Engineer: The target is 50S ribosomal protein L7ae from a Bacillota bacterium.

Target sequence: MDKVYSMLGLGIKARSLRPGETACKEAIKKRKCNCVIIAEDASFNTKKKFKNLCDNYDIECLVFGNKYKLGNSIGKGVISSIAVCDYNLGKAIKDLIKYHL

Starting binder: SDEVRELVEFIREMIRKGIYDVAIEAARLAIKVYAGEGDLRSLRAMRRELRRVLREDGGRYPPELRRALRRRIRRLDREIRRLAR

Analyst: All structures and outcomes here are computed predictions, not experimental measurements.

Engineer: With binder glutamate 13 to leucine and glutamate 25 to glutamine, is binding tighter or looser?

Analyst: Far looser, by prediction. Binder Glu13 loses its salt bridge to target Lys3. Binder Glu25 originally rests against target Met7, Asn88, Leu89 and Ala92 and hydrogen-bonds to Leu89's backbone. The variant has no reliable placement, and either replacement could be responsible.

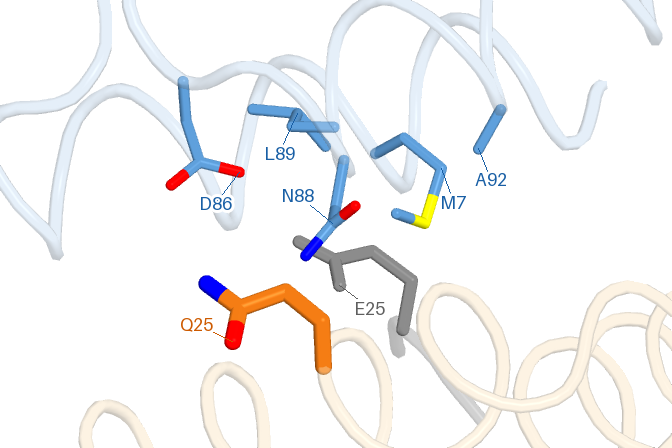
Glutamate 25 to glutamine near target Met7, Asp86, Asn88, Leu89 and Ala92, with the old side chain gray, the new orange and target residues blue. Here and below, any dashes link polar atoms that lie close in one sampled model; the text follows the consensus of the predictions, so the two can differ.

Engineer: Would aspartate 21 to leucine with valine 33 to isoleucine compromise the binder's hold?

Analyst: Unlikely; the predicted hold tightens, making this the parent sequence for subsequent replacements. Binder Leu21 trades a salt bridge with target Lys91 for packing against Lys91 and Ala92, and removes a negative charge near target Asp95. Binder Ile33 keeps target Lys13 and Ala14 and adds Leu10. Either could help through extra nonpolar contact.

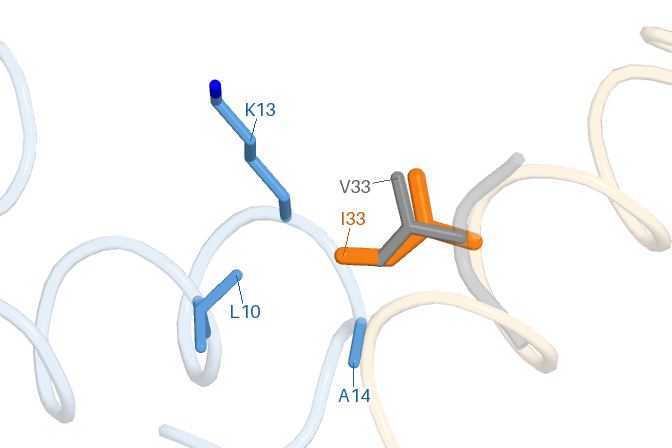
Valine 33 to isoleucine, with target Leu10, Lys13 and Ala14.

Engineer: Is methionine 14 to aspartate with alanine 26 to glycine worth making?

Analyst: Probably not; predicted binding falls sharply. Binder Asp14 gains a salt bridge to target Lys3, but binder Glu13 loses its own. Binder Gly26 only grazes target Met7, and binder Phe10 loses target Lys3 and Met7. Glycine may also destabilize the second helix.

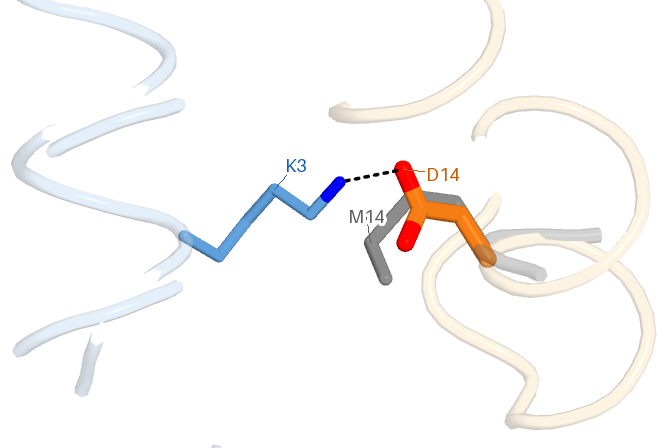
Methionine 14 to aspartate, with target Lys3.

Engineer: What consequence do isoleucine 19 to alanine and alanine 26 to valine have?

Analyst: Predicted binding strengthens, and both carry forward. In the binder's loop, Ala19 largely releases target Leu101. Binder Val26 stays against target Met7, perhaps filling the space better, although binder Val22 loses Met7. Binder Lys32 gains packing and a backbone hydrogen bond with target Ala14. Neither replacement can take sole credit.

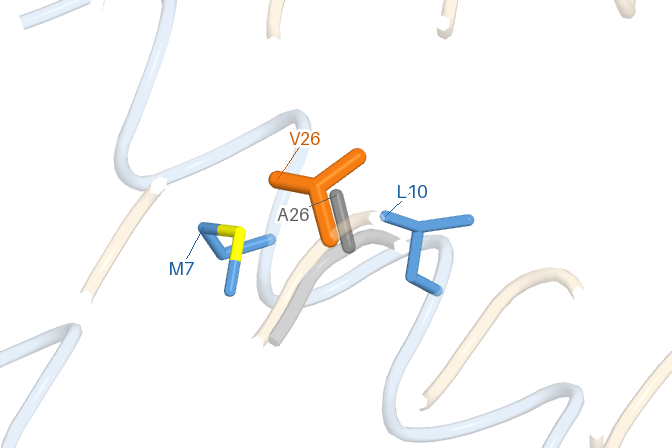
Alanine 26 to valine, with target Met7 and Leu10.

Engineer: After leucine 29 to glutamate, does binding go up or down?

Analyst: Far down, in the prediction, leaving no dependable bound arrangement. Binder Leu29 lies against target Leu10, and burying a charge beside that hydrophobic side chain is probably costly.

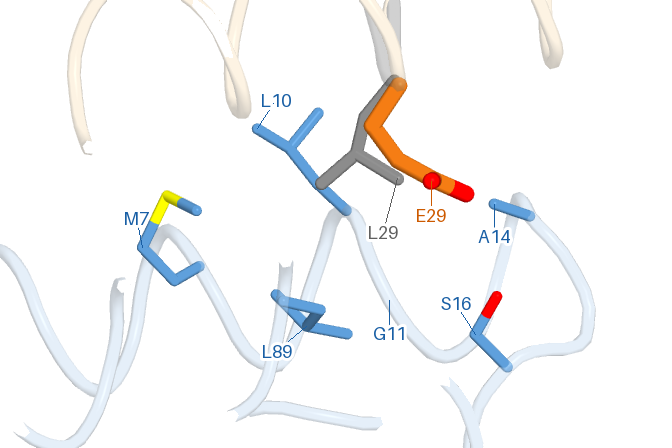
Leucine 29 to glutamate, overlaid on the parent's pose, with target Met7, Leu10, Ala14 and Leu89.

Engineer: What is your best estimate for glutamate 3 to lysine with glutamate 13 to arginine?

Analyst: They greatly weaken predicted binding. On the binder's first helix, Glu3 pairs with target Lys13, and Glu13 with target Lys3. Reversing both charges plausibly turns attraction into repulsion, though the new contacts are uncertain.

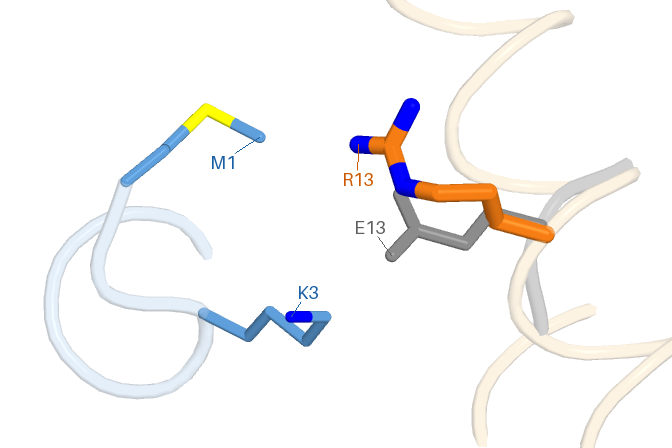
Glutamate 13 to arginine, with target Met1 and Lys3.

Engineer: Relative to the parent sequence, is leucine 7 to tyrosine tighter or looser?

Analyst: Neither; predicted affinity is about the same, so leucine stays. Both side chains contact target Leu10, and the larger ring finds no additional partner.

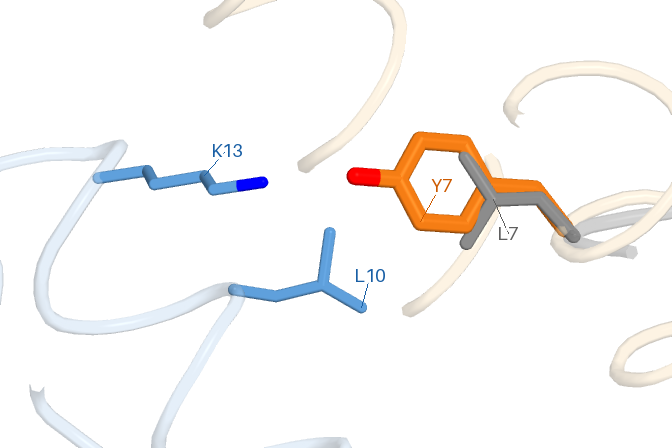
Leucine 7 to tyrosine, with target Leu10 and Lys13.

Engineer: Would glutamate 13 to tryptophan with arginine 28 to histidine compromise the hold?

Analyst: Yes, severely, by prediction, and the design cannot be placed reliably. In the parent sequence, Glu13 pairs with target Lys3 and Arg28 with target Asp86. Tryptophan and a mostly neutral histidine probably sustain neither salt bridge.

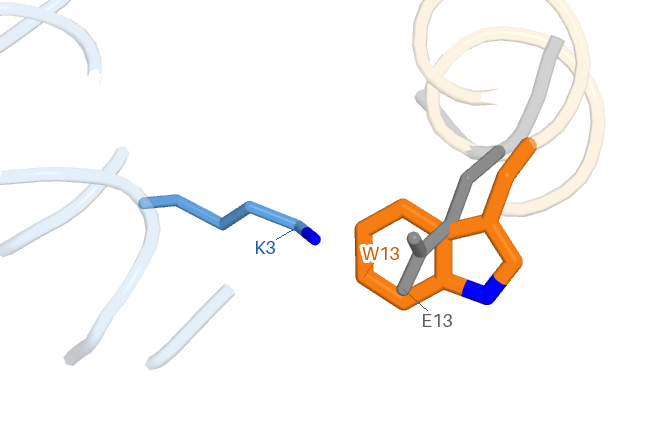
Glutamate 13 to tryptophan, overlaid on the parent's pose, with target Lys3.

Engineer: Is leucine 7 to phenylalanine with glutamate 25 to leucine worthwhile?

Analyst: Probably not; predicted binding drops steeply, with no trustworthy pose. Binder position 7 tolerates tyrosine beside target Leu10, so suspicion falls more on binder Leu25, whose side chain cannot hydrogen-bond to target Leu89's backbone.

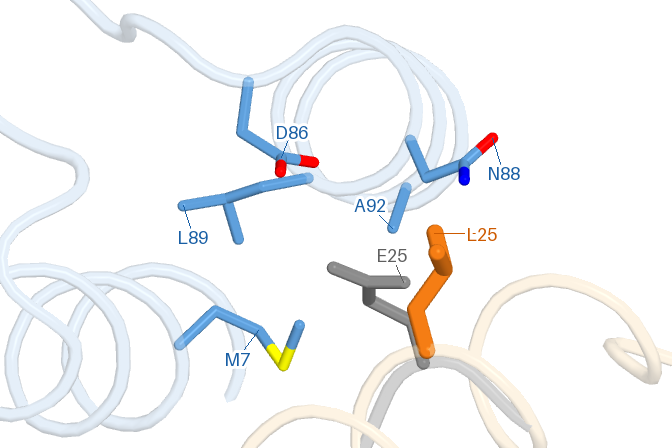
Glutamate 25 to leucine, overlaid on the parent's pose, with target Met7, Asn88, Leu89 and Ala92.

Engineer: What do lysine 17 to threonine and valine 26 to leucine do to binding?

Analyst: It is predicted to weaken. The shorter binder Thr17 scarcely reaches target Leu101, which lysine contacts. Binder Leu26 still meets target Met7, but binder Leu7 and Phe10 lose target Leu10 and Met7, respectively. The extra bulk may displace the first helix.

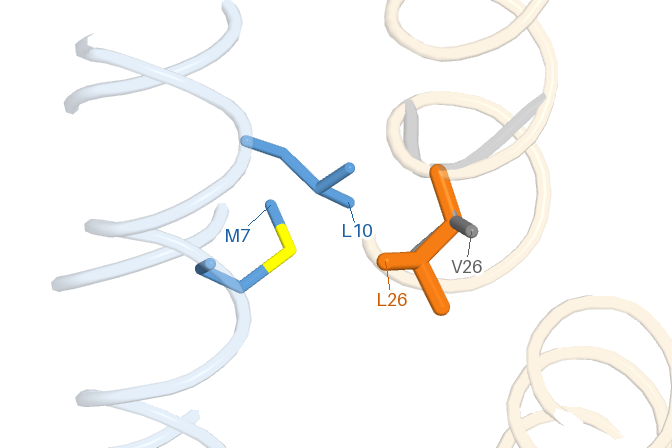
Valine 26 to leucine, with target Met7 and Leu10.

Engineer: After valine 22 to phenylalanine, does binding rise or fall?

Analyst: Modelled binding falls a long way. Binder Val22 nestles against target Ala92 and Leu96, where an aromatic ring probably lacks room, although no reliable pose confirms a clash.

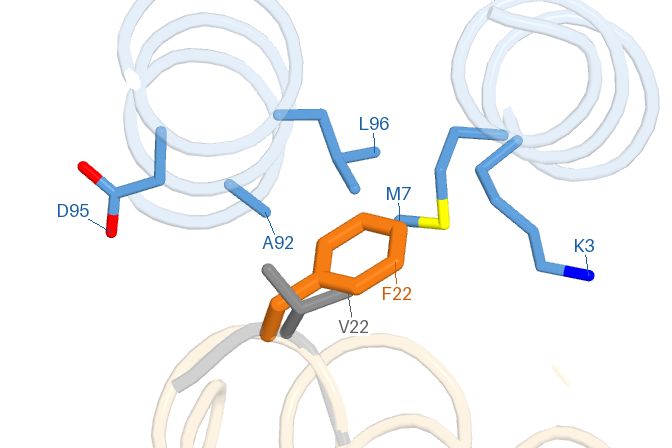
Valine 22 to phenylalanine, overlaid on the parent's pose, with target Met7, Ala92 and Leu96.

Engineer: Does alanine 19 to methionine strengthen, weaken or preserve binding?

Analyst: Strengthens it, by this prediction, and Met19 joins the parent sequence. Where alanine only brushes target Leu101, methionine reaches target Asp95, Leu96, Tyr99 and Leu101. Its long, flexible side chain seems suited to this largely hydrophobic patch near the target's C-terminus.

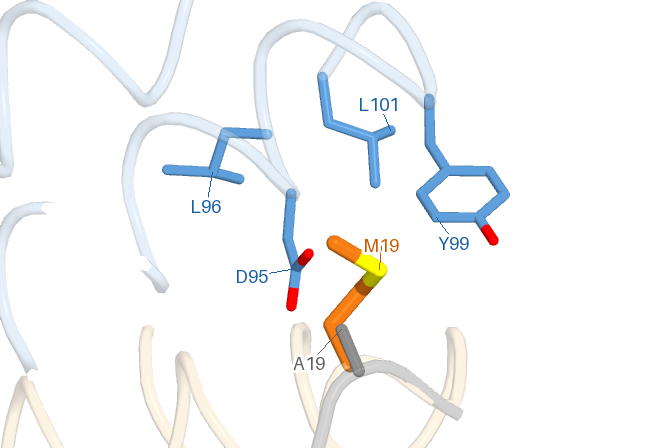
Alanine 19 to methionine, with target Asp95, Leu96, Tyr99 and Leu101.

Engineer: Is the design with leucine 7 to isoleucine and arginine 28 to glutamine tighter or looser?

Analyst: Much looser, as computed, with its placement unresolved. Neutral glutamine cannot reproduce binder Arg28's salt bridge to target Asp86, and isoleucine's branching may fit differently against target Leu10. The two effects cannot be separated.

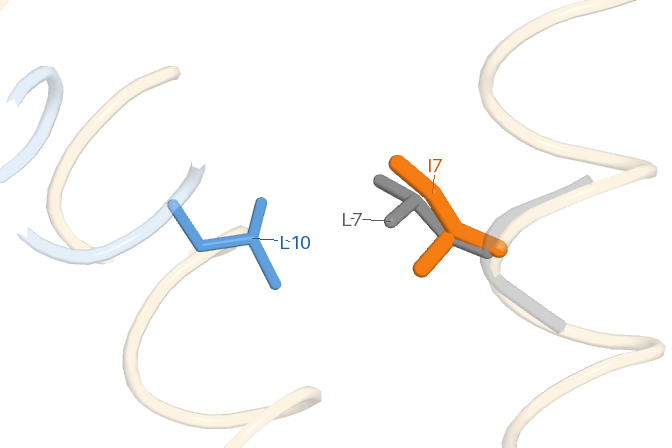
Leucine 7 to isoleucine, overlaid on the parent's pose, with target Leu10.

Engineer: Would lysine 32 to arginine compromise the hold?

Analyst: Unlikely; the predicted hold stays about level, and lysine remains. Binder Arg32 keeps the contacts with target Ala14, adding a hydrogen bond to target Ser16 and a salt bridge to Asp86. These contacts do not explain the lack of gain.

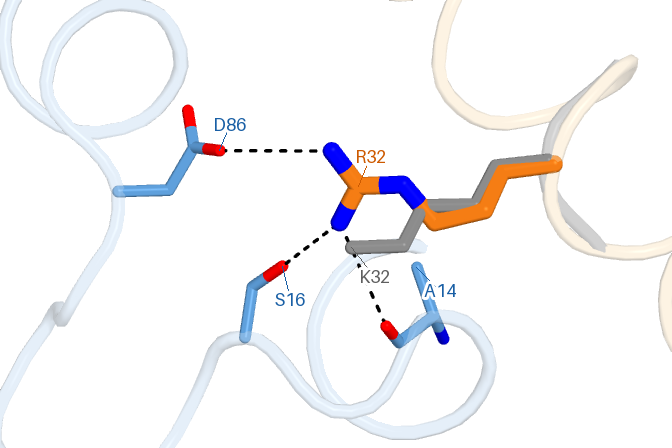
Lysine 32 to arginine, with target Ala14, Ser16 and Asp86.

Engineer: Consider glutamate 13 to tyrosine with isoleucine 33 to leucine. Worth it?

Analyst: Probably not; a large loss is predicted, without a clear bound structure. Tyrosine removes the charge facing target Lys3, while leucine may alter the fit against target Leu10, Lys13 and Ala14. Every design replacing binder Glu13 fares badly, but each carries a second replacement.

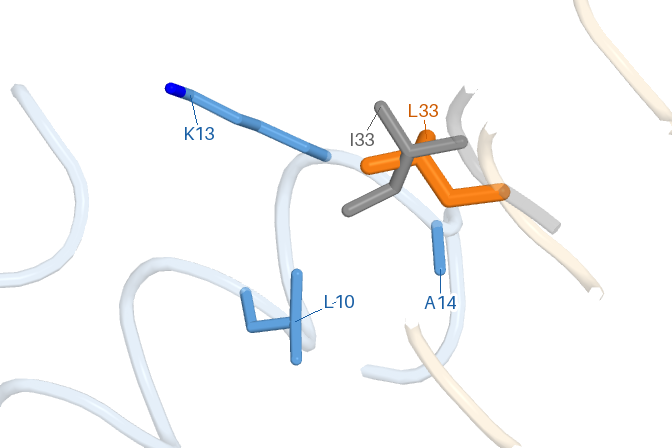
Isoleucine 33 to leucine, with target Leu10, Lys13 and Ala14.

Engineer: What consequence does glutamate 25 to aspartate have?

Analyst: Predicted binding becomes far weaker, and the new contacts are uncertain. Aspartate keeps the charge but is one carbon shorter. Binder Glu25 therefore probably needs its length to reach target Leu89's backbone while lying against target Met7, Asn88 and Ala92.

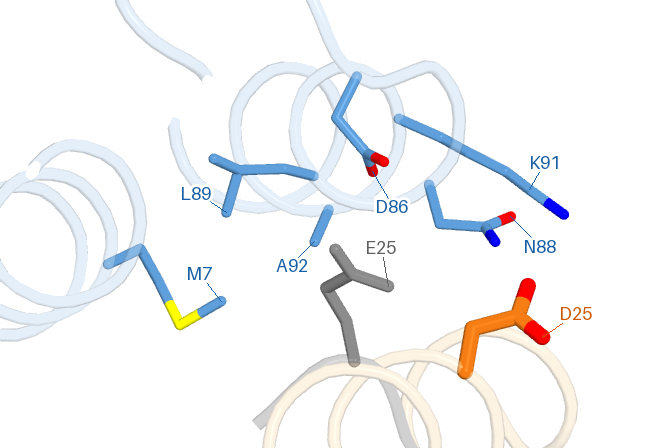
Glutamate 25 to aspartate, with target Met7, Asp86, Asn88, Leu89 and Ala92.

Engineer: After leucine 29 to alanine, which way does binding go?

Analyst: Sharply down, by prediction, with no dependable placement. Alanine probably leaves a gap beside target Leu10. Together with the glutamate result, this suggests binder position 29 needs both bulk and hydrophobicity.

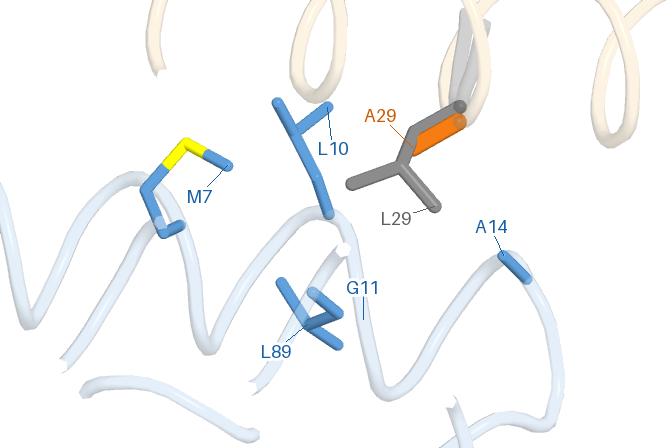
Leucine 29 to alanine, overlaid on the parent's pose, with target Met7, Leu10, Ala14 and Leu89.

Engineer: What is your estimate for phenylalanine 10 to glutamine with glutamate 25 to arginine?

Analyst: They weaken computed binding greatly, leaving the pose in doubt. Glutamine removes the binder ring covering target Lys3, Ser6 and Met7. Arginine might complement target Asp86, but probably cannot mimic glutamate's hydrogen bond to target Leu89. Either could hurt.

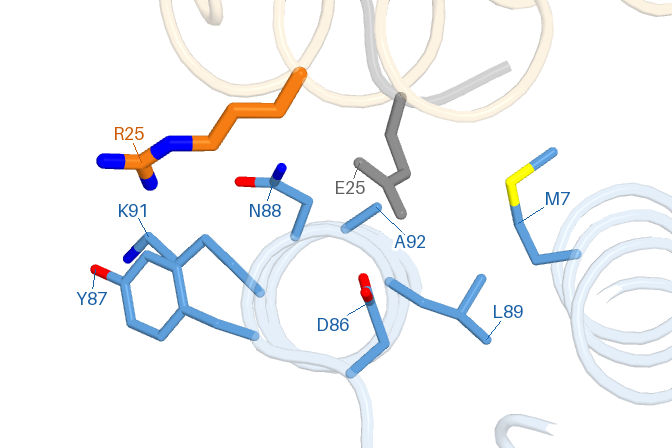
Glutamate 25 to arginine, with target Met7, Asp86, Asn88, Leu89 and Ala92.

Engineer: With valine 26 to leucine and arginine 28 to histidine, is binding tighter or looser?

Analyst: Looser, as modelled. Binder Leu26 keeps target Met7 but loses Leu10, which binder Leu7 also releases. Binder His28 has no stable contact to replace the salt bridge with target Asp86. Both Leu26 designs lose that Leu7 contact, suggesting crowding.

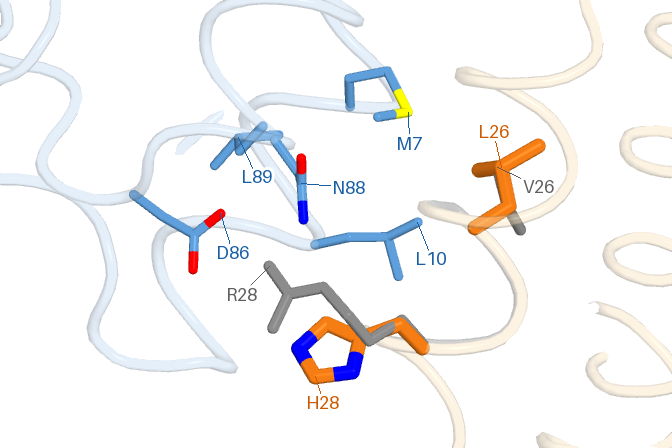
Valine 26 to leucine and arginine 28 to histidine, with target Met7, Leu10 and Asp86.

Engineer: Which design is best overall?

Analyst: The one carrying Met19, Leu21, Val26 and Ile33, predicted to bind far better than the start.

Final sequence: SDEVRELVEFIREMIRKGMYLVAIEVARLAIKIYAGEGDLRSLRAMRRELRRVLREDGGRYPPELRRALRRRIRRLDREIRRLAR

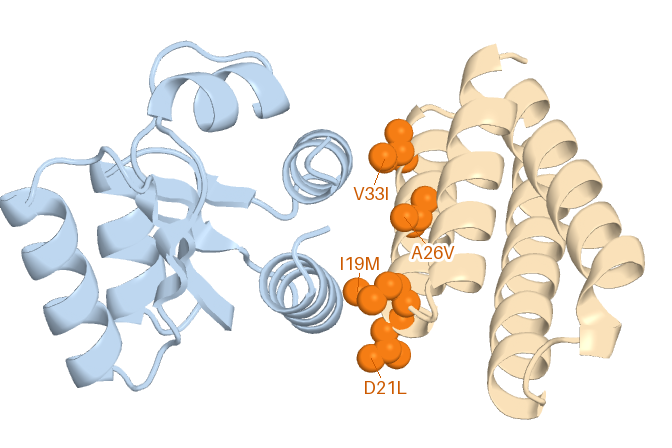
The final complex, with the target pale blue, the binder pale orange and side chains differing from the start as orange spheres.

Engineer: What does this target want from a binder?

Analyst: The predictions favor closely fitted hydrophobic side chains on the binder's second helix: compact Val22 against target Ala92 and Leu96, and bulky Leu29 against target Leu10. They also favor glutamate at binder position 25, reaching target Leu89's backbone, and a long nonpolar residue at loop position 19. Single replacements support all four.

Paired replacements give less certain support to the binder's nonpolar Phe10, Leu21, Val26 and Ile33, and to salt bridges from binder Glu3, Glu13 and Arg28 to target Lys13, Lys3 and Asp86, respectively. The binder tolerates tyrosine at 7 and arginine at 32 without gain.

The predictions disfavor a large ring at binder position 22, a shorter acid at 25, and a small or acidic residue at 29. More tentatively, they argue against glycine or leucine at 26 and against neutralizing or reversing the charges in those salt bridges.